# Mutating an antibody Fv against a Bacteroidota ABM domain-containing protein

Target, an ABM domain-containing protein: MTKKVFAYIWEYIVKEEYMTEFEKVYGPEGDWVQLFRKGKGYFATDLDQDMHSTNRFLTVDYWNTKEDRDNFHKKYSKEFLELDKHCERFTEQERLIGDFDTTMNRYYKM

Starting Fv, numbered sequentially along each chain: VH: QVQLQQPGSELVRPGASVKLSCKASGYTDTLLELHWVKQRPGQGLEWIGNIVLTNRKTNYNEKFKRKATLTVDTSSNTAYMELSSLTSEDSAVYFCTVDAFQYWGQGTSVTVSS VL: DVVMTQTPLSLPVSLGDQASISCRSSQSYLHENYVERIHWYLQKPGQSPKLLIYKVSILNSGVPDRFSGSGSGTDFTLKISRVEAEDLGVYFCSQRVNNPYTFGGGTKLEIK

Predicted structure:
Amino acid sequence: MTKKVFAYIWEYIVKEEYMTEFEKVYGPEGDWVQLFRKGKGYFATDLDQDMHSTNRFLTVDYWNTKEDRDNFHKKYSKEFLELDKHCERFTEQERLIGDFDTTMNRYYKM
Amino acid sequence: QVQLQQPGSELVRPGASVKLSCKASGYTDTLLELHWVKQRPGQGLEWIGNIVLTNRKTNYNEKFKRKATLTVDTSSNTAYMELSSLTSEDSAVYFCTVDAFQYWGQGTSVTVSS
Amino acid sequence: DVVMTQTPLSLPVSLGDQASISCRSSQSYLHENYVERIHWYLQKPGQSPKLLIYKVSILNSGVPDRFSGSGSGTDFTLKISRVEAEDLGVYFCSQRVNNPYTFGGGTKLEIK
């Protein structure tokens, strides 16, 4: 069986002096995920490091629906802003890759 | 809550050096990136540079690279900026600021007088 | 260096007026979906700058909704829908995209 979820994908160019802290904060057990878990419908986060440009990372944040993600943003906008300002120092650039409807089979893992 | 404490003023002579301090408190993250900003009387703001408090890495505005030296004492969470070979053009208020420039010290007024 | 040019340099108003302040960047960092690190500050006499608007259009915590920010590319605008006495002071825009980070020259919002 497959599951349909909503995904946001972000790209980051990370400053060399902040690589370890970026991975800690943006990783699957980091501060962003801890904040997202407060939102109804949060599903998962992937942190991907580019093997050919090791300061380039992607995050993929998965939500059950776009509406769940939008509601999270409204409800936790203050906490989101404060963490976002704190994290600006980690990166040279941030770019939204896009919003996606995602079909996955991950939940079949037993 | 983050607080940045700076001394209020310094009176110095031309050709001397001065070392300005900025003490950070209320911030438990040891990876503070502390920036220094110059404001001449009645005019705009100039970014001088930054220092990362935990590893002492620095980035300078090229304009200030031979004027300012940024250091830190991590045991006291205090950043320092030394300004050398002072002239009247160095008379200004010098701010420290952190966290995407959202928390600012109150500034140190440096007066260079003959 | 990226030059941030503010207009006007002085903006006299009456309380309750709408105010609009322009900031133009000498360089565009705009690519599709890139975050623009253009910010706005208010500095009152004898005080340090206070962050008002983060990343073009996001109001900082505690900033009244009579403030707004907009723009993209090279042209950015701060607006105040109804000026109050606490809004008087000098407004600065800034960029934190390229070293050196730079500020606009300031716009003094003052009573006519």

All structures and binding effects here are computed predictions, not measurements.

## Round 1: VH N55F + VL Y54E

This pair brings a large predicted loss against the starting design, our reference, and cannot be placed reliably on the target. VH N55 only grazes target E17, whereas framework residue VL Y54 lies against target L81, K85 and E88 and hydrogen-bonds to E88 and the D84 backbone. A glutamate there may be repelled by those acids.

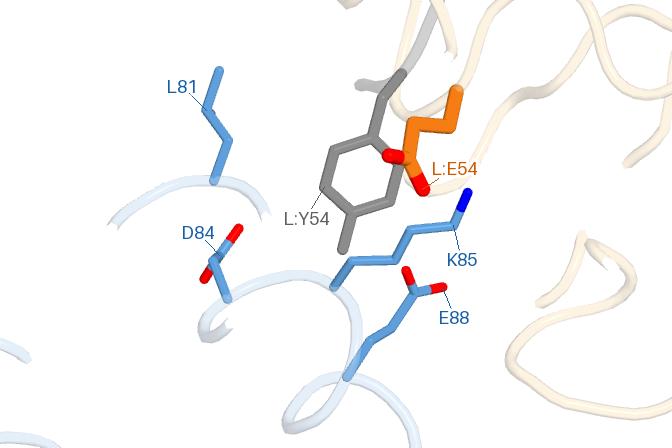
VL Y54E beside target L81, D84, K85 and E88, with the old side chain gray, the new one orange and the target blue. Each close-up shows one of several predicted models, with close polar atoms joined by dashes; the description keeps to bonds found in a majority of the models.

## Round 2: VH Q102A + VL Y29F

Predicted binding is essentially unchanged, and the reference stays. In CDR-H3, alanine still touches target K85 but gives up the glutamine's hydrogen bond, which appears dispensable. Neither aromatic residue at VL 29 makes steady target contact.

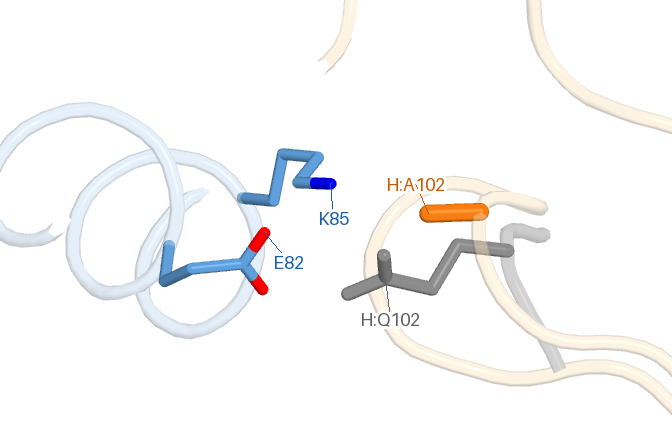
VH Q102A near target E82 and K85.

## Round 3: VL R37L + VL R96P

The combination is computed to be strongly unfavorable, with no trustworthy binding mode. In the reference, VL R37 in CDR-L1 forms a salt bridge with target E94 and hydrogen-bonds to T91, while VL R96 in CDR-L3 pairs with target E88. Leucine and proline offer this acidic patch no positive charge, a likely cause.

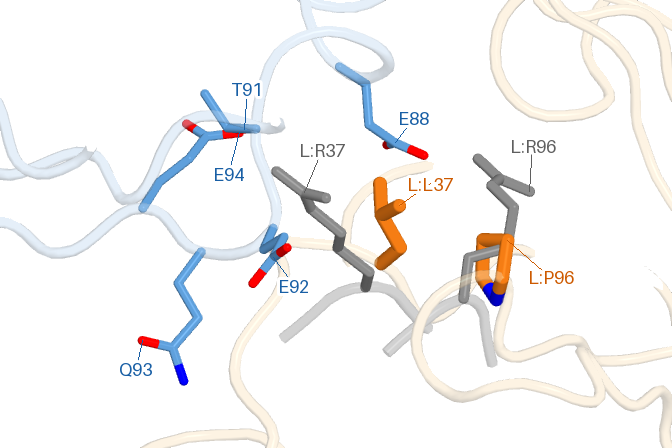
VL R37L + VL R96P overlaid on the earlier pose, with target E88, T91 and E94.

## Round 4: VH L31K + VH E33F

A large predicted loss follows, and the complex is too uncertain to inspect. In the reference's CDR-H1, VH L31 rests on target Y18 and E21, and VH E33 pairs with target K15 and hydrogen-bonds to Y18. Phenylalanine cannot replace those polar links, and the new lysine may sit poorly near target R89.

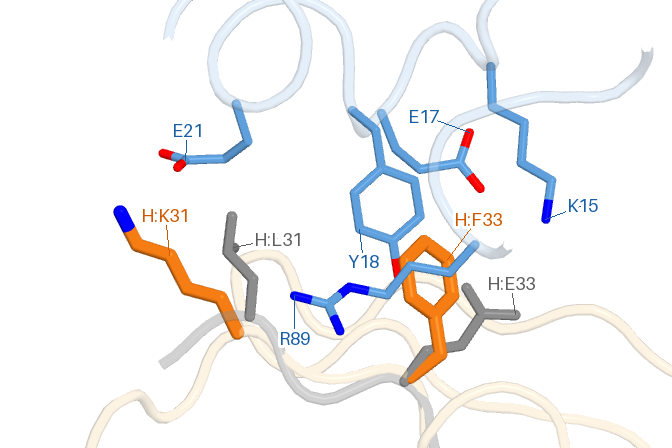
VH L31K + VH E33F overlaid on the earlier pose, with target K15, Y18, E21 and R89.

## Round 5: VH L31S + VH D99L + VL Y54D

These mutations are computed to be unfavorable. VH S31 trades packing for hydrogen bonds to target E21 and R89, and VH L99 lies against target K85 and H86, which the aspartate only brushed. VL D54 loses the tyrosine's hydrogen bonds and puts negative charge beside target D84 and E88. That repulsion may outweigh the new contacts.

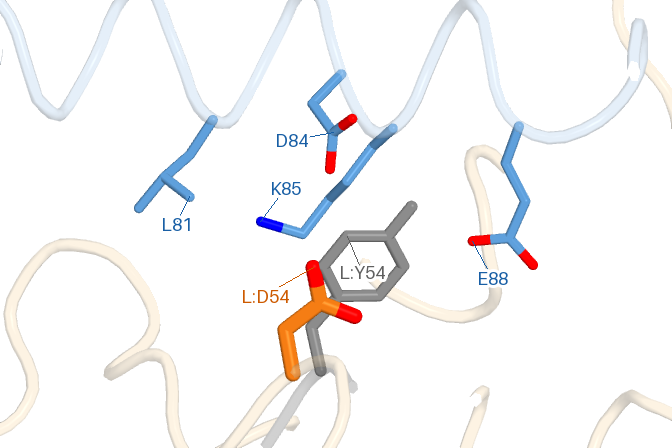
VL Y54D among target L81, D84, K85 and E88.

## Round 6: VH D29S + VL Y29L + VL Y54S

The predicted loss is large, and no dependable pose emerges. The reference's VH D29 hydrogen-bonds to target H86 and pairs with R89, while VL Y29 has no steady partner. The serines remove a charge at VH 29 and most of the packing surface at VL 54; either could matter.

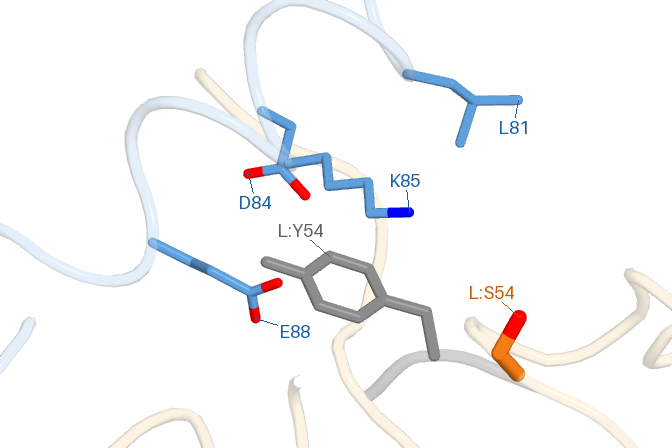
VL Y54S beside target L81, D84, K85 and E88.

## Round 7: VH Y27I + VH D99S + VH A100L

Computed binding stays level, so the reference is retained. VH 27 remains out of steady contact, and VH S99 drops the aspartate's faint contacts. VH L100 lies against target E88 and R89 where alanine met K85 and E88, suggesting room for a larger side chain without evident benefit.

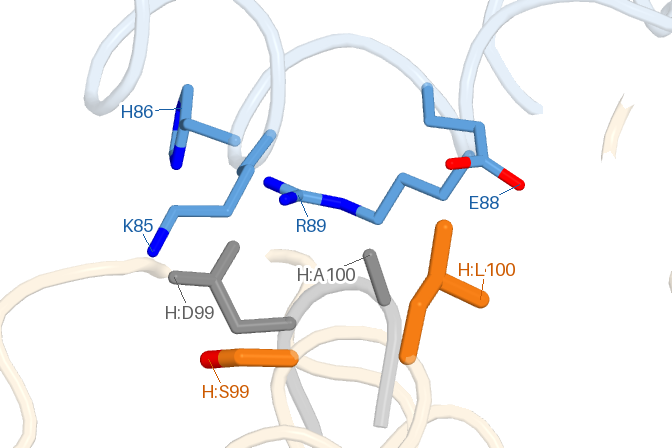
VH D99S + VH A100L near target K85, H86, E88 and R89.

## Round 8: VH N55R + VL R96N

The result is a predicted loss. VH R55 in CDR-H2 gains a salt bridge to target E21 and a hydrogen bond to the E17 backbone. VL N96, however, forfeits the salt bridge to target E88, and VL Y54 loses its hydrogen bond to the same residue. Charge pairing at E88 may be worth more than the new links.

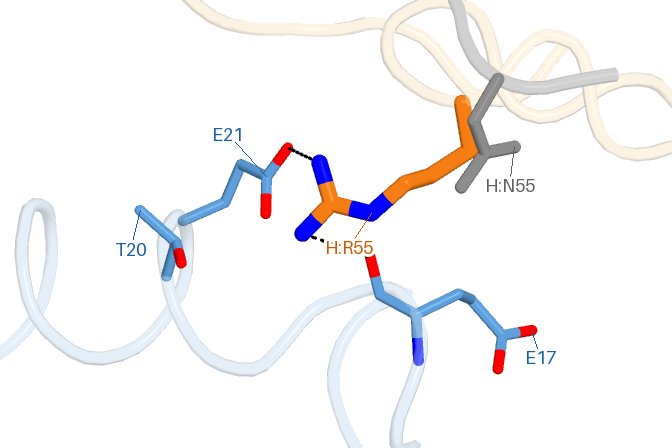
VH N55R near target E17, T20 and E21.

## Round 9: VH V52W + VH D99S + VL K55L

This set is computed to be strongly unfavorable and yields no credible complex. VH D99S was tolerated in round 7, so suspicion falls on the other mutations. Tryptophan may crowd target Y18, which VH V52 touches, and leucine cannot make the salt bridges from VL K55 in CDR-L2 to target D84 and E94.

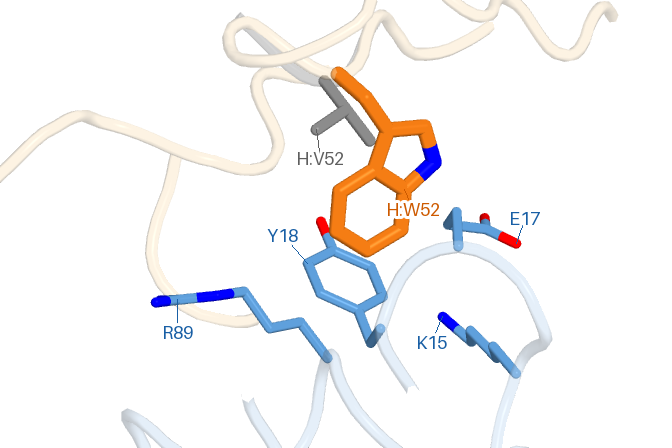
VH V52W overlaid on the earlier pose, with target K15, E17, Y18 and R89.

## Round 10: VL Y34I + VL R96K

The pair gives a predicted gain and becomes the reference. In CDR-L1, VL I34 covers target Q93 and R95 as tyrosine did, and VL K96 preserves the salt bridge to target E88. New salt bridges join VL R37 to target E88 and VH D99 to target R89, while VH E33 and VH Q102 lose hydrogen bonds. The benefit may come from these shifts and cannot be assigned to either mutation.

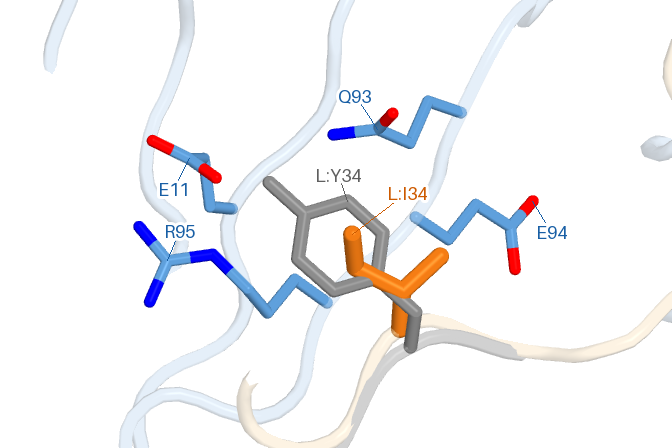
VL Y34I beside target Q93, E94 and R95.

## Round 11: VL H31D + VL R37F

Against the new reference, this is computed to be unfavorable. VL D31 makes a salt bridge to target R95, where histidine had no steady contact. VL F37 lies against target E88 and E94 but loses the arginine's salt bridges to them and its hydrogen bonds to T91. As in round 3, a nonpolar residue seems a poor substitute.

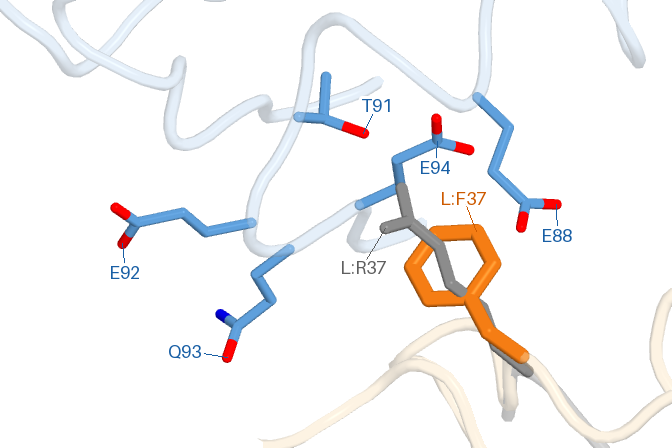
VL R37F near target E88, T91 and E94.

## Round 12: VH Q102T + VL L59M

No appreciable change is predicted, and neither mutation is kept. VH T102 touches target K85 as glutamine does, and VL M59, like leucine, only skims target L81. Both positions appear tolerant.

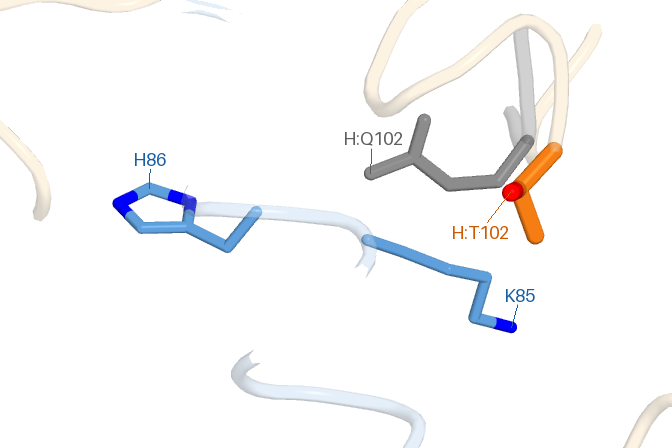
VH Q102T beside target K85 and H86.

## Round 13: VL Y54V + VL N60D + VL N98G

Together these are computed to be favorable, and all pass into the reference. VL V54 gives up the tyrosine's hydrogen bonds and touches only target K85. In CDR-L2, VL D60 turns a hydrogen bond to K85 into a salt bridge, despite nearby target E82. VL 98 makes no steady contact before or after. The new charge pair may help, as may hydrogen bonds gained from VH E33 to target Y18 and VH D99 to target H86.

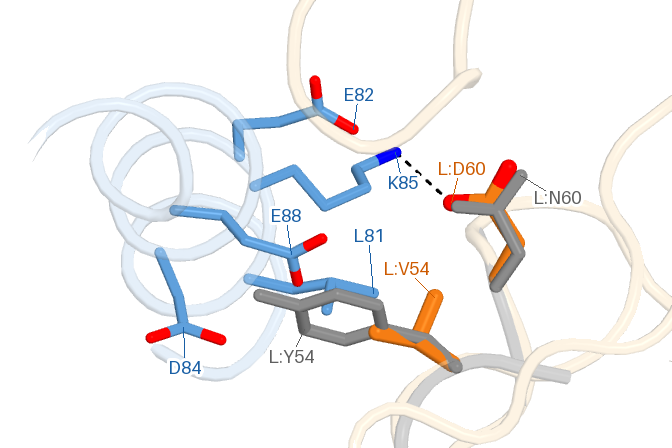
VL Y54V + VL N60D among target L81, E82, D84, K85 and E88.

## Round 14: VH N55Y + VL K96Y

A large predicted loss leaves the binding mode unresolved. VH N55 has little contact to lose, though a ring might crowd target E17. Tyrosine at VL 96 cannot form the salt bridge to target E88, and every uncharged replacement tried there has accompanied a predicted loss.

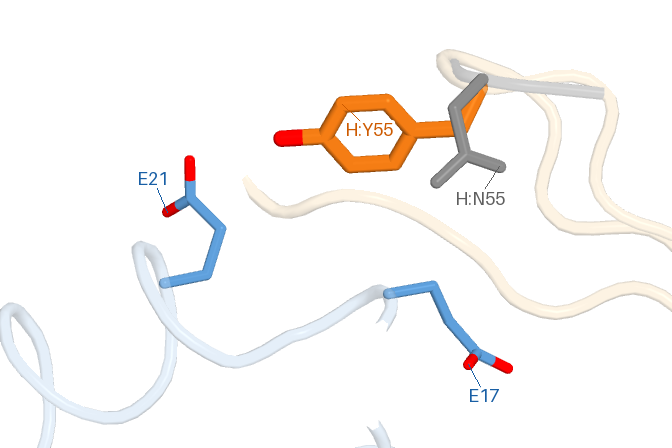
VH N55Y overlaid on the earlier pose, with target E17 and E21.

## Round 15: VH E33D + VH F101L + VL V54Y

The outcome is a predicted loss. The shorter VH D33 keeps its hydrogen bond to target Y18 but loses the K15 salt bridge and the R89 contact. VH 101 has no steady contact either way. VL Y54 regains extensive packing and hydrogen bonding along target L81 to E88, yet this does not rescue the design, perhaps because VH 33 needs glutamate's reach.

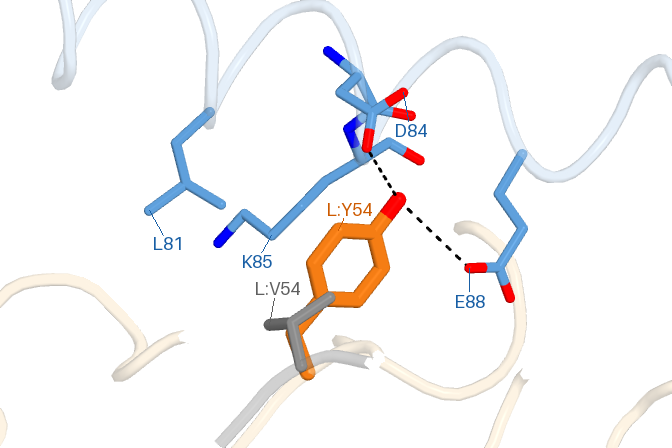
VL V54Y against target L81, D84, K85 and E88.

## The final design

The round 13 design is the best overall, carrying VL Y34I + Y54V + N60D + R96K + N98G with VH unchanged. Its predicted gain over the start is large, and its modelled interface is moderately confident.

Final sequences: VH: QVQLQQPGSELVRPGASVKLSCKASGYTDTLLELHWVKQRPGQGLEWIGNIVLTNRKTNYNEKFKRKATLTVDTSSNTAYMELSSLTSEDSAVYFCTVDAFQYWGQGTSVTVSS VL: DVVMTQTPLSLPVSLGDQASISCRSSQSYLHENIVERIHWYLQKPGQSPKLLIVKVSILDSGVPDRFSGSGSGTDFTLKISRVEAEDLGVYFCSQKVGNPYTFGGGTKLEIK

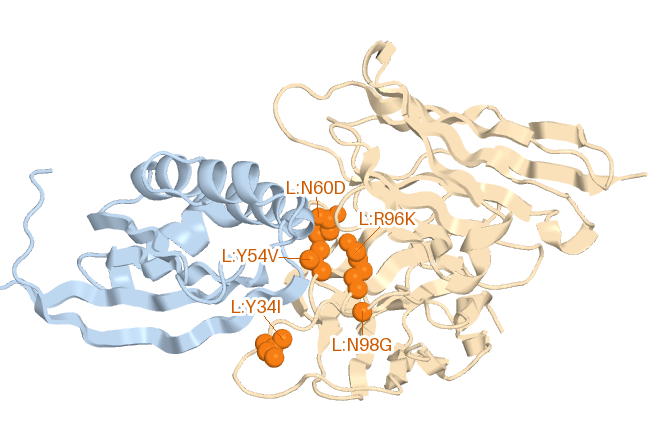
The final complex, with the target pale blue, the binder pale orange and side chains that differ from the start as orange spheres.

## What this target wants

The predictions favor positive charge facing target D84, E88 and E94, supplied by VL R37, K55 and K96. They favor acids opposite the target's basic residues: VH E33 at K15, VL D60 at K85 and, less clearly, VH D99 at R89.

Around these pairs, the best model uses modest nonpolar side chains: VH L31 and V52 on target Y18, VL I34 on Q93 and R95, VL V35 on W10, and VL V54 on K85. VL N33 and V35 also form backbone hydrogen bonds with target strand residues L96 and E94.

The predictions disfavor removing charge at VL 37, 55 or 96, replacing VH E33, placing an acid or serine at VL 54, and adding bulk at VH 52 or 55. Mutations always came in groups, so each preference is an inference, but added contacts repeatedly fail to offset a lost salt bridge.